Q: The target is an alkylhydroperoxidase with this sequence: MYLKTVSDDEATGELAEVYEAERSDMGAVMNATRSLSARPDLAAPVEALLHQLRDGFSLGLEAFRMITLVVAKNVPSSYCSHVYFRGLSRFTGREKALAIQKDHRSAGLSEREVAMLDYAEQIAVDASRIDETHIERLRGVGFSDLEIADIAYAASFRSFLSRYFDAVGATAEPEFLDADEAVRATLSVGKA

The starting design is a 63-residue minibinder: MKSDKLGNFTDEQLKAIFERHAKKLPEKTKEGLTEMIDQQFDLAPDDVFDKFKEFAKEYLAKQ

Structure prediction before any mutation:
């Protein structure tokens, strides 16, 4: 961590509530969550937005994790890649999650899923290149405007988080690093 | 240097976490508990995740 953050013992108010909720659900405060406390008053709003977007995601958690992993690769973010490889692997298994991370167009996904991830990738790389033809493609494979907005929110918010975490020096906890050295190397797409 | 796992909870502590989330479900079905575990704990370490699946079986057996 490059910046001063608030420790568990020092946390008060809404920040303490964020830390306690995460300890209660995950057994510890993630380094990413702790990094938000470099500006203590923003930790709760950021976490609330993440949870609301994720829990209400119109395409479900598996799609949310696919978007997250593809965006993390393309920002790039090693931290988010290590964490959310585990998250996606719970749904797809490790082999398919790696295939999606390496090239989602060649991972046996449906045309609808590939279109979703192409859009999410473009948002991570350069959203200024998006135009109505991208939206028409998504509609053409059956996405509603609400679903398209959700993809855009998920891709944009992961880009925000991934950039912030690297900007302030948050690093992956050892328990998120895969046991396989080759997998760890593949997921180390950005900062070491 | 060895790294500690995220969370060194006892089985009793993990069961309490599981039950707190399970109580929020409107119906305690196998499908509902499985979905809850997948949505809430997909980032948990493998051994913790597996324990939650065991707790779901125990919870249903008590129904």
């Amino acid at each position: 961590m490059y910046l001063k953050t608030v420790s568990d013992d020092e946390a008060t108010g809404e920040l303490a509530e964020v830390y306690e909720a995460e300890r209660s659900d995950m057994g510890a405060v993630m380094n990413a969550t702790r990094s938000l406390s470099a500006r203590p008053d923003l930790a709760a709003p950021v976490e609330a937005l993440l949870h609301q977007l994720r829990d209400g995601f119109s395409l479900g958690l598996e799609a949310f994790r696919m978007i997250t992993l593809v965006v993390a690769k393309n920002v790039p973010s090693s931290y988010c890649s290590h964490v959310y490889f585990r998250g996606l692997s719970r749904f797809t298994g490790r082999e398919k999650a790696l295939a999606i991370q390496k090239d989602h167009r060649s991972a046996g996904l449906s045309e609808r899923e590939v279109a979703m991830l192409d859009y999410a990738e473009q948002i991570a790389v350069d959203a200024s290149r998006i135009d109505e033809t991208h939206i028409e493609r998504l509609r053409g494979v059956g996405f509603s405007d609400l679903e398209i907005a959700d993809i855009a929110y998920a891709a944009s918010f992961r880009s925000f988080l991934s950039r912030y975490f690297d900007a302030v020096g948050a690093t992956a906890e050892p328990e998120f690093l895969d046991a396989d050295e080759a997998v760890r190397a593949t997921l180390s797409v950005g900062k070491a | 240097m060895k790294s500690d796992k995220l969370g060194n909870f006892t089985d009793e502590q993990l069961k309490a976490i599981f039950e707190r989330h399970a109580k929020k479900l409107p119906e305690k079905t196998k499908e509902g508990l499985t979905e809850m575990i997948d949505q809430q704990f997909d980032l948990a370490p493998d051994d913790v995740f597996d324990k939650f699946k065991e707790f779901a079986k125990e919870y249903l057996a008590k129904q």

How does it sit on the target?

A: The calculation cannot place it with any confidence. All structures and binding effects discussed here are computed, and none is an experimental measurement.

Q: What does the mutation F41I, in the binder's second helix, do?

A: It is predicted to impair binding. An aromatic ring gives way to a smaller, branched side chain, but neither version has a reliable pose to explain the loss.

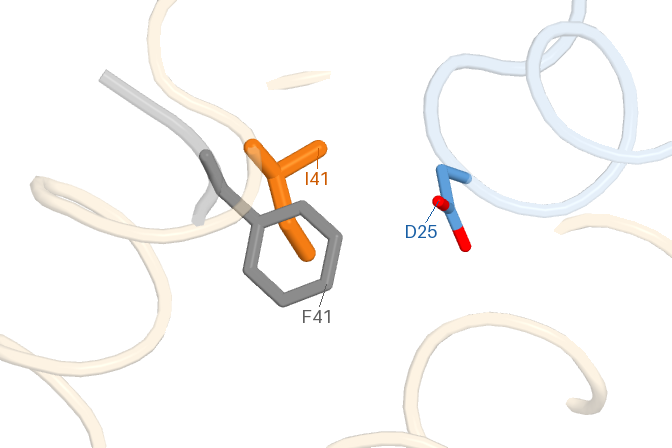
F41I near target Asp25, with the old side chain gray, the new one orange and the target in blue. Here and below, any dashes link polar atoms that lie close in one sampled model; some don't hold up in repeat predictions, and the text doesn't count them.

Q: What about R20Y/D42S, in the first helix and the loop after the second?

A: Predicted binding is weaker. Two charged side chains become neutral, though with the placement still uncertain, no contact accounts for the result.

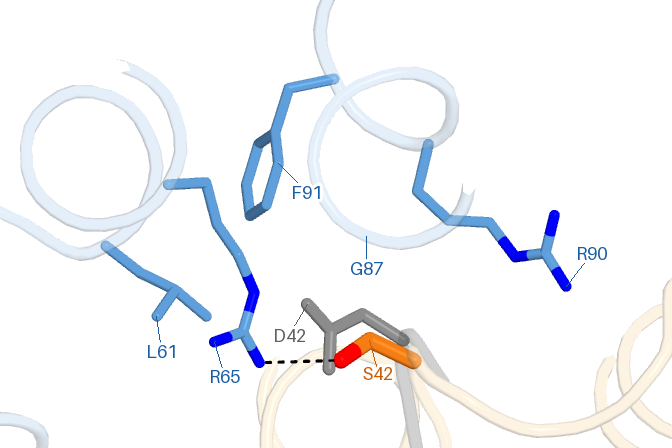
D42S with target Leu61, Arg65, Arg90 and Phe91.

Q: And reversing a charge in the N-terminal loop with K5D?

A: The calculation disfavors it. This candidate also lacks a dependable pose, so the starting design remains the parent sequence.

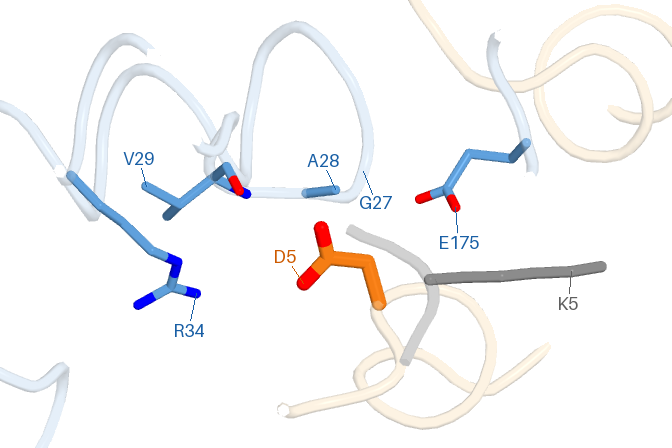
K5D, with the old binder overlaid on the new pose, near target Gly27, Ala28, Arg34 and Glu175.

Q: How does R20K fare?

A: Predicted binding is about the same. Lysine preserves the positive charge, the pose remains unresolved, and the mutation is not kept.

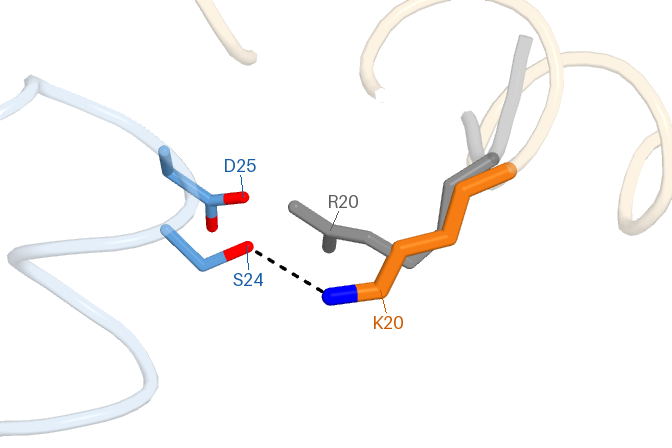
R20K beside target Ser24 and Asp25.

Q: What if it comes with a mutation in the N-terminal loop, as F9Y/R20K?

A: The predicted effect is neutral, leaving the parent sequence unchanged. Contacts can now be described, but they are marginal: binder Tyr9 grazes target Arg23 and Gly27, and binder Lys20 just reaches target Ser24.

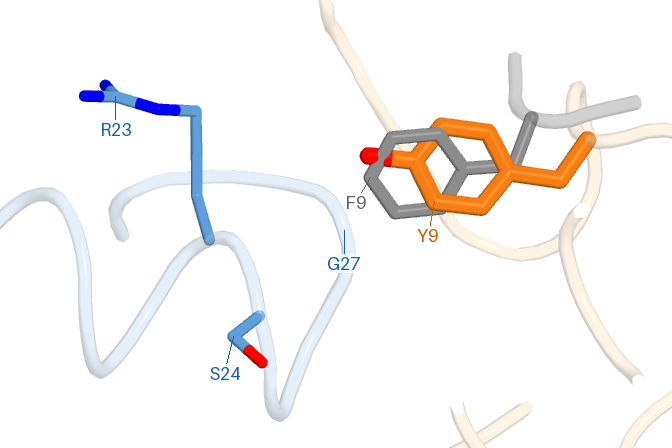
F9Y with target Arg23, Ser24 and Gly27.

Q: What happens with L6I/Q39R?

A: This pair is predicted to improve binding, and the candidate becomes the parent sequence. Where the start had no clear placement, Ile6 in the binder's N-terminal loop now rests against target Met26, Ala28, Glu173, Glu175 and Phe176. Arg39, on the binder's second helix, lies against target Leu61. Isoleucine plausibly suits the nonpolar parts of its patch, and arginine's long stem can cover a leucine, but their contributions cannot be separated.

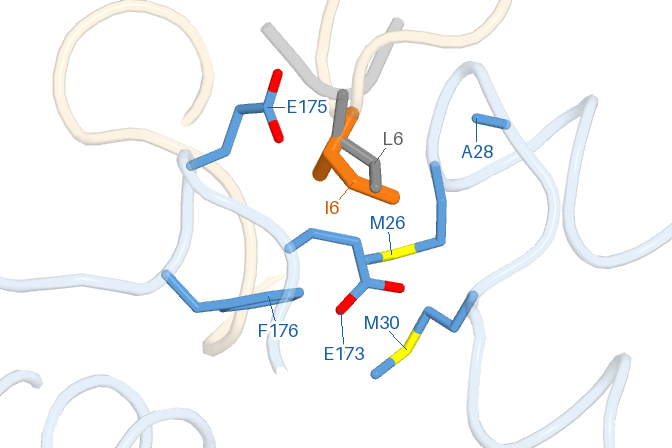
L6I among target Met26, Ala28, Glu173, Glu175 and Phe176.

Q: On that background, what does A44M do in the loop after the second helix?

A: Predicted binding is stronger, so it is carried forward. Binder Ala44 offered a backbone hydrogen bond to target Arg90. Methionine keeps that bond and also reaches target Met26, probably filling space that alanine is too short to occupy. Other binder residues gain too: the Ile6 backbone bonds to target Glu175, Arg20 bonds to the backbone of target Ser24, and His21 settles against target Asp25.

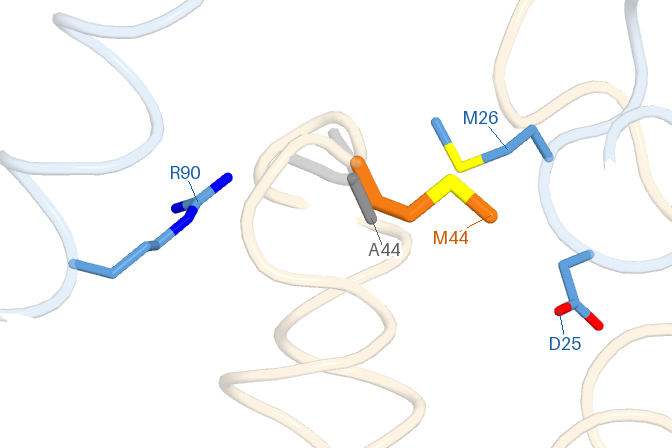
A44M with target Asp25, Met26 and Arg90.

Q: How about changing both loops with I6Q/L43F?

A: The predicted effect is strongly negative, and the binder can no longer be placed reliably. In the parent sequence, Ile6 covers the patch around target Met26 and Phe176, while Leu43 contacts target Val83, Tyr84 and Phe176 and bonds through its backbone to target Arg86. Glutamine may be too polar for the first site, or phenylalanine too bulky for the second.

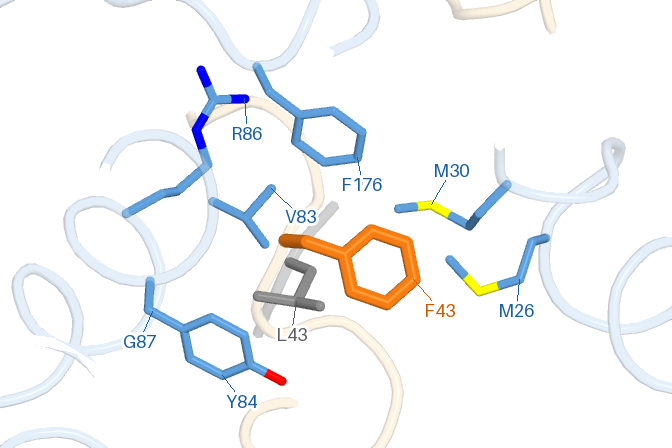
L43F among target Met26, Met30, Val83, Tyr84, Arg86 and Phe176.

Q: What does R20K do in the current parent sequence?

A: It leaves predicted binding essentially unchanged, and arginine stays. Both side chains form a salt bridge with target Asp25. Arginine hydrogen-bonds to the backbone of target Ser24, and lysine also bonds to that serine, so either positive residue seems to serve.

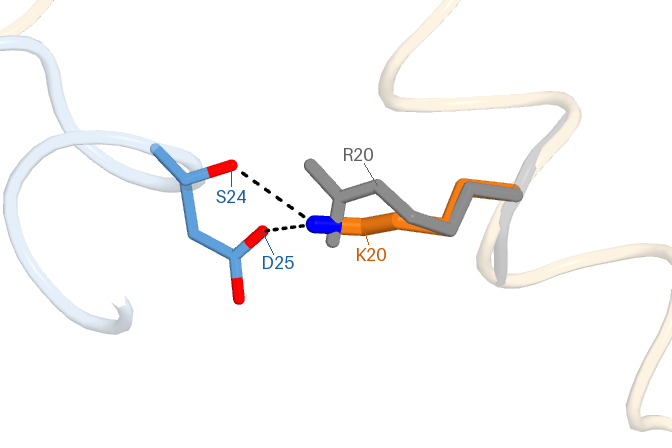
R20K with target Ser24 and Asp25.

Q: What comes of N8D/E35L/D38K/D42G?

A: This candidate is predicted to bind far more tightly and takes over as the parent sequence. On the binder's second helix, Glu35 had no lasting contact, whereas Leu35 meets the hydrophobic target residues Leu61 and Phe91. Binder Asp38 leaned on target Phe91. Lys38 does too, while also lying along target Arg90, hydrogen-bonding to that residue's backbone, and using its own backbone to bond to target Arg65.

In the following binder loop, Gly42 gives up aspartate's salt bridge with target Arg65 but retains the backbone bond to target Arg90. Binder loop position 8 makes no steady contact either way. Elsewhere, binder Arg39 picks up packing against target Leu61, and binder Ile6 loses its backbone bond to target Glu175. Better nonpolar coverage may outweigh the lost polar contacts, though no single mutation can be credited.

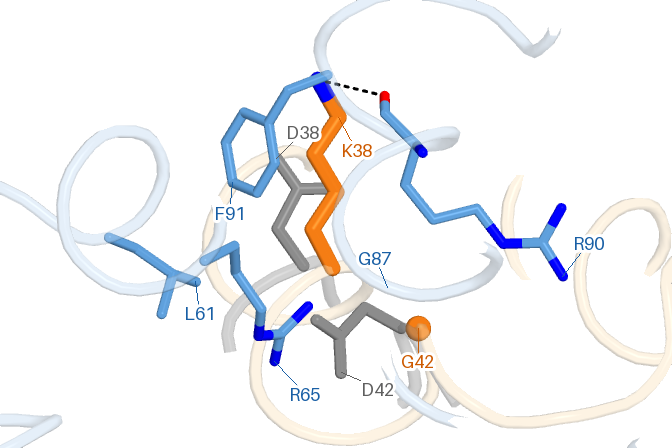
D42G and D38K with target Leu61, Arg65, Arg90 and Phe91.

Q: And K2A/S3A/K5R/I6V, all in the N-terminal loop?

A: That set is disfavored by the calculation. Binder Val6 still touches target Met26 and Glu175 but lacks isoleucine's contacts with Ala28 and Phe176. Binder position 3 trades a backbone bond to target Arg23 for packing against target Pro174, while positions 2 and 5 had only glancing contacts to lose. Binder Arg39 gains a backbone bond to target Arg65, but Gly7 loses its backbone pairing with target Met26, and Phe9 leaves target Asp25. The loop appears less well seated.

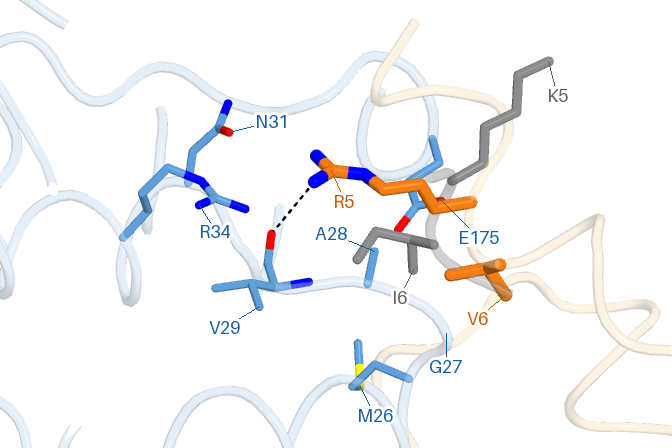
I6V and K5R near target Met26, Gly27, Ala28 and Glu175.

Q: What is the prediction for D4Q/G7I/R39Y/F49Q?

A: Predicted binding is much weaker, with no trustworthy pose. In the parent sequence, Asp4 only brushes the target, but Gly7 pairs backbone to backbone with target Met26. Binder Arg39 forms a salt bridge with target Asp55 and contacts Leu61, and Phe49, on the binder's third helix, rests on target Arg90. Isoleucine could distort the loop, tyrosine cannot supply the charge, and glutamine removes the ring. Any of these might contribute.

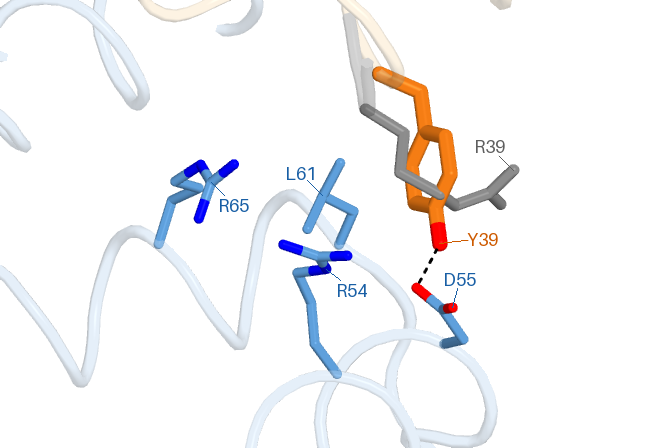
R39Y with target Arg54, Asp55, Leu61 and Arg65.

Q: What if two phenylalanines are replaced, as in F9T/F41L?

A: The candidate is predicted to bind more weakly. Binder Phe9 lies across target Asp25, Met26 and Gly27, whereas threonine merely skims Gly27. Binder Leu41 likewise retains little of phenylalanine's contact with target Asp25. Binder Ile6 also loses target Met26 and Glu175, and the Gly7 backbone bond disappears. Binder Arg20 gains a bond to target Ser24, and Asp4 gains a salt bridge with target Arg34 while approaching the like charge of target Asp8. These additions apparently cannot offset the lost packing.

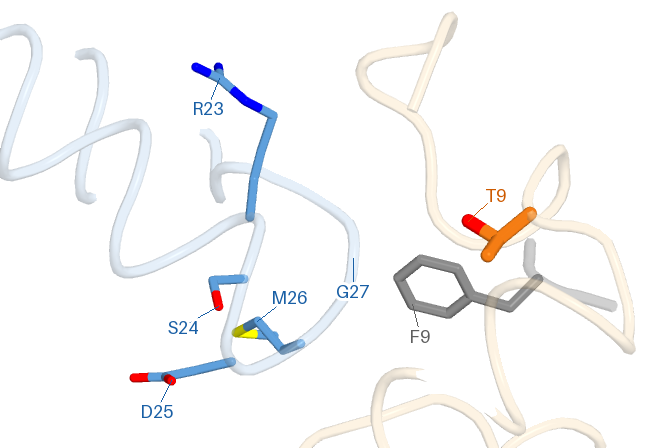
F9T beside the target stretch from Arg23 to Gly27.

Q: How does F9L/I17A compare with the parent sequence?

A: The predicted effect is positive, and both mutations are kept. Binder Leu9 drops phenylalanine's contact with target Asp25 but holds on to Met26 and Gly27. Position 17, in the binder's first helix, hardly reaches target Ser24 and Asp25 with either residue. The gains appear elsewhere: binder Ile6 adds target Met30, and binder Arg39 adds packing against target Arg54 and a backbone bond to Arg65. The smaller side chains may let the binder settle more closely.

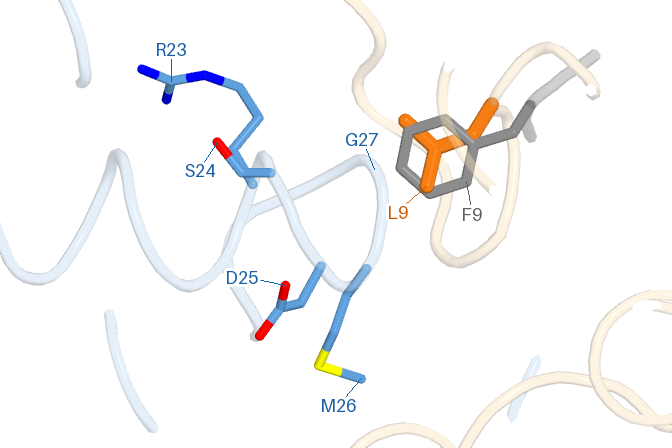
F9L beside the target stretch from Arg23 to Gly27.

Q: What about A17I/K38Y/G42D/M44F?

A: It is predicted to impair binding severely. Binder Tyr38 still lies against target Arg90 and Phe91 but lacks the hydrogen bonds seen with lysine. The other binder mutations look harmless locally: Ile17 packs against target Ser24 and Asp25, Asp42 restores the salt bridge with target Arg65, and Phe44 keeps methionine's contacts. Binder Ile6 and Leu43 even gain interactions. However, binder Leu9, His21 and Leu35 lose their packing against target Met26, Asp25 and Leu61, respectively. Added bulk may shift the fit across the interface.

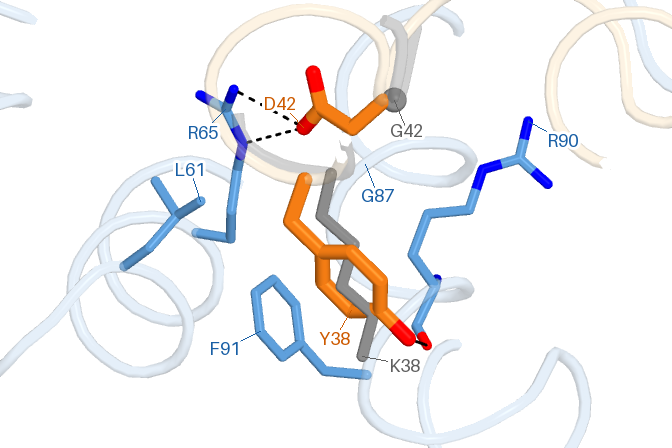
K38Y and G42D with target Leu61, Arg65, Arg90 and Phe91.

Q: And I6W/A17L/K38E/F49D?

A: The calculation strongly disfavors it and finds no convincing pose. Tryptophan may overfill the site of binder Ile6, and Leu17 adds bulk where alanine scarcely met the target. Binder Lys38 and Phe49 both rest on target Arg90, so acidic replacements might seem attractive, but they could sacrifice that packing. Without a pose, the cause remains uncertain.

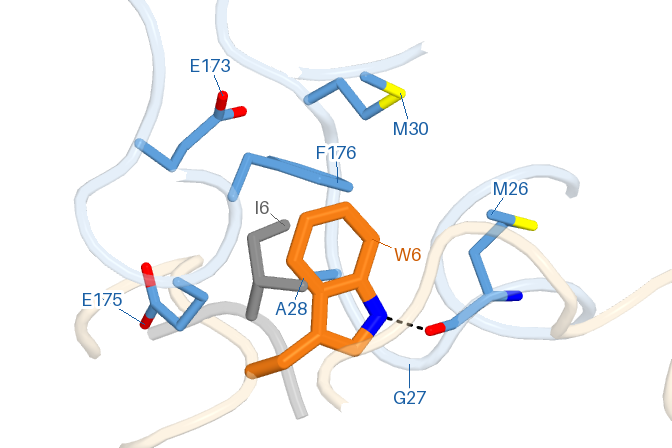
I6W among target Met26, Ala28, Met30, Glu175 and Phe176.

Q: Which design comes out best overall?

A: The one carrying L6I/N8D/F9L/I17A/E35L/D38K/Q39R/D42G/A44M. It has a confidently modelled interface and is predicted to bind far more tightly than the start.

Its sequence is: MKSDKIGDLTDEQLKAAFERHAKKLPEKTKEGLTLMIKRQFGLMPDDVFDKFKEFAKEYLAKQ

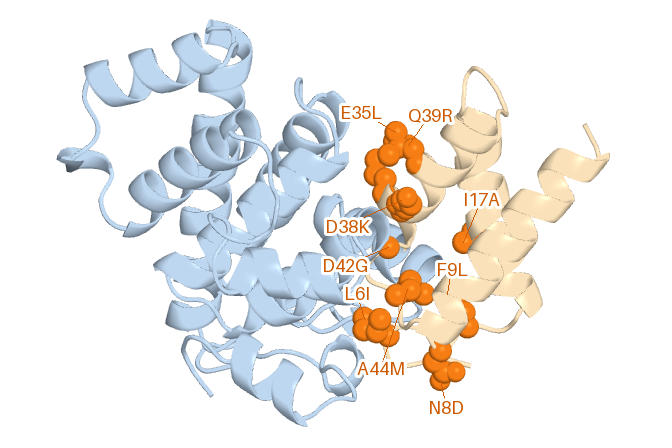
The final complex, with the target pale blue, the binder pale orange and side chains that differ from the start as orange spheres.

Q: What does this target want from a binder?

A: The predictions favor medium-sized hydrophobic side chains around target Met26, supplied by binder Ile6, Leu9 and Met44, with Gly7 pairing to the target backbone. Binder Leu43 covers target Val83 and Tyr84, and Leu35 covers target Leu61 and Phe91. Positive residues meet the target's acids: arginine or lysine at binder position 20, alongside His21, for Asp25, and binder Arg39 for Asp55. Target Arg90 is surrounded by binder Lys38 and Phe49, a salt bridge from Asp46, and backbone bonds from Gly42 and Met44.

The predictions disfavor candidates that make binder position 6 polar, smaller or much larger, put threonine at 9, replace Gly7 or Phe49, or introduce aromatic rings at 38, 39, 43 or 44. Those mutations all come in combinations, so each warning is tentative on its own.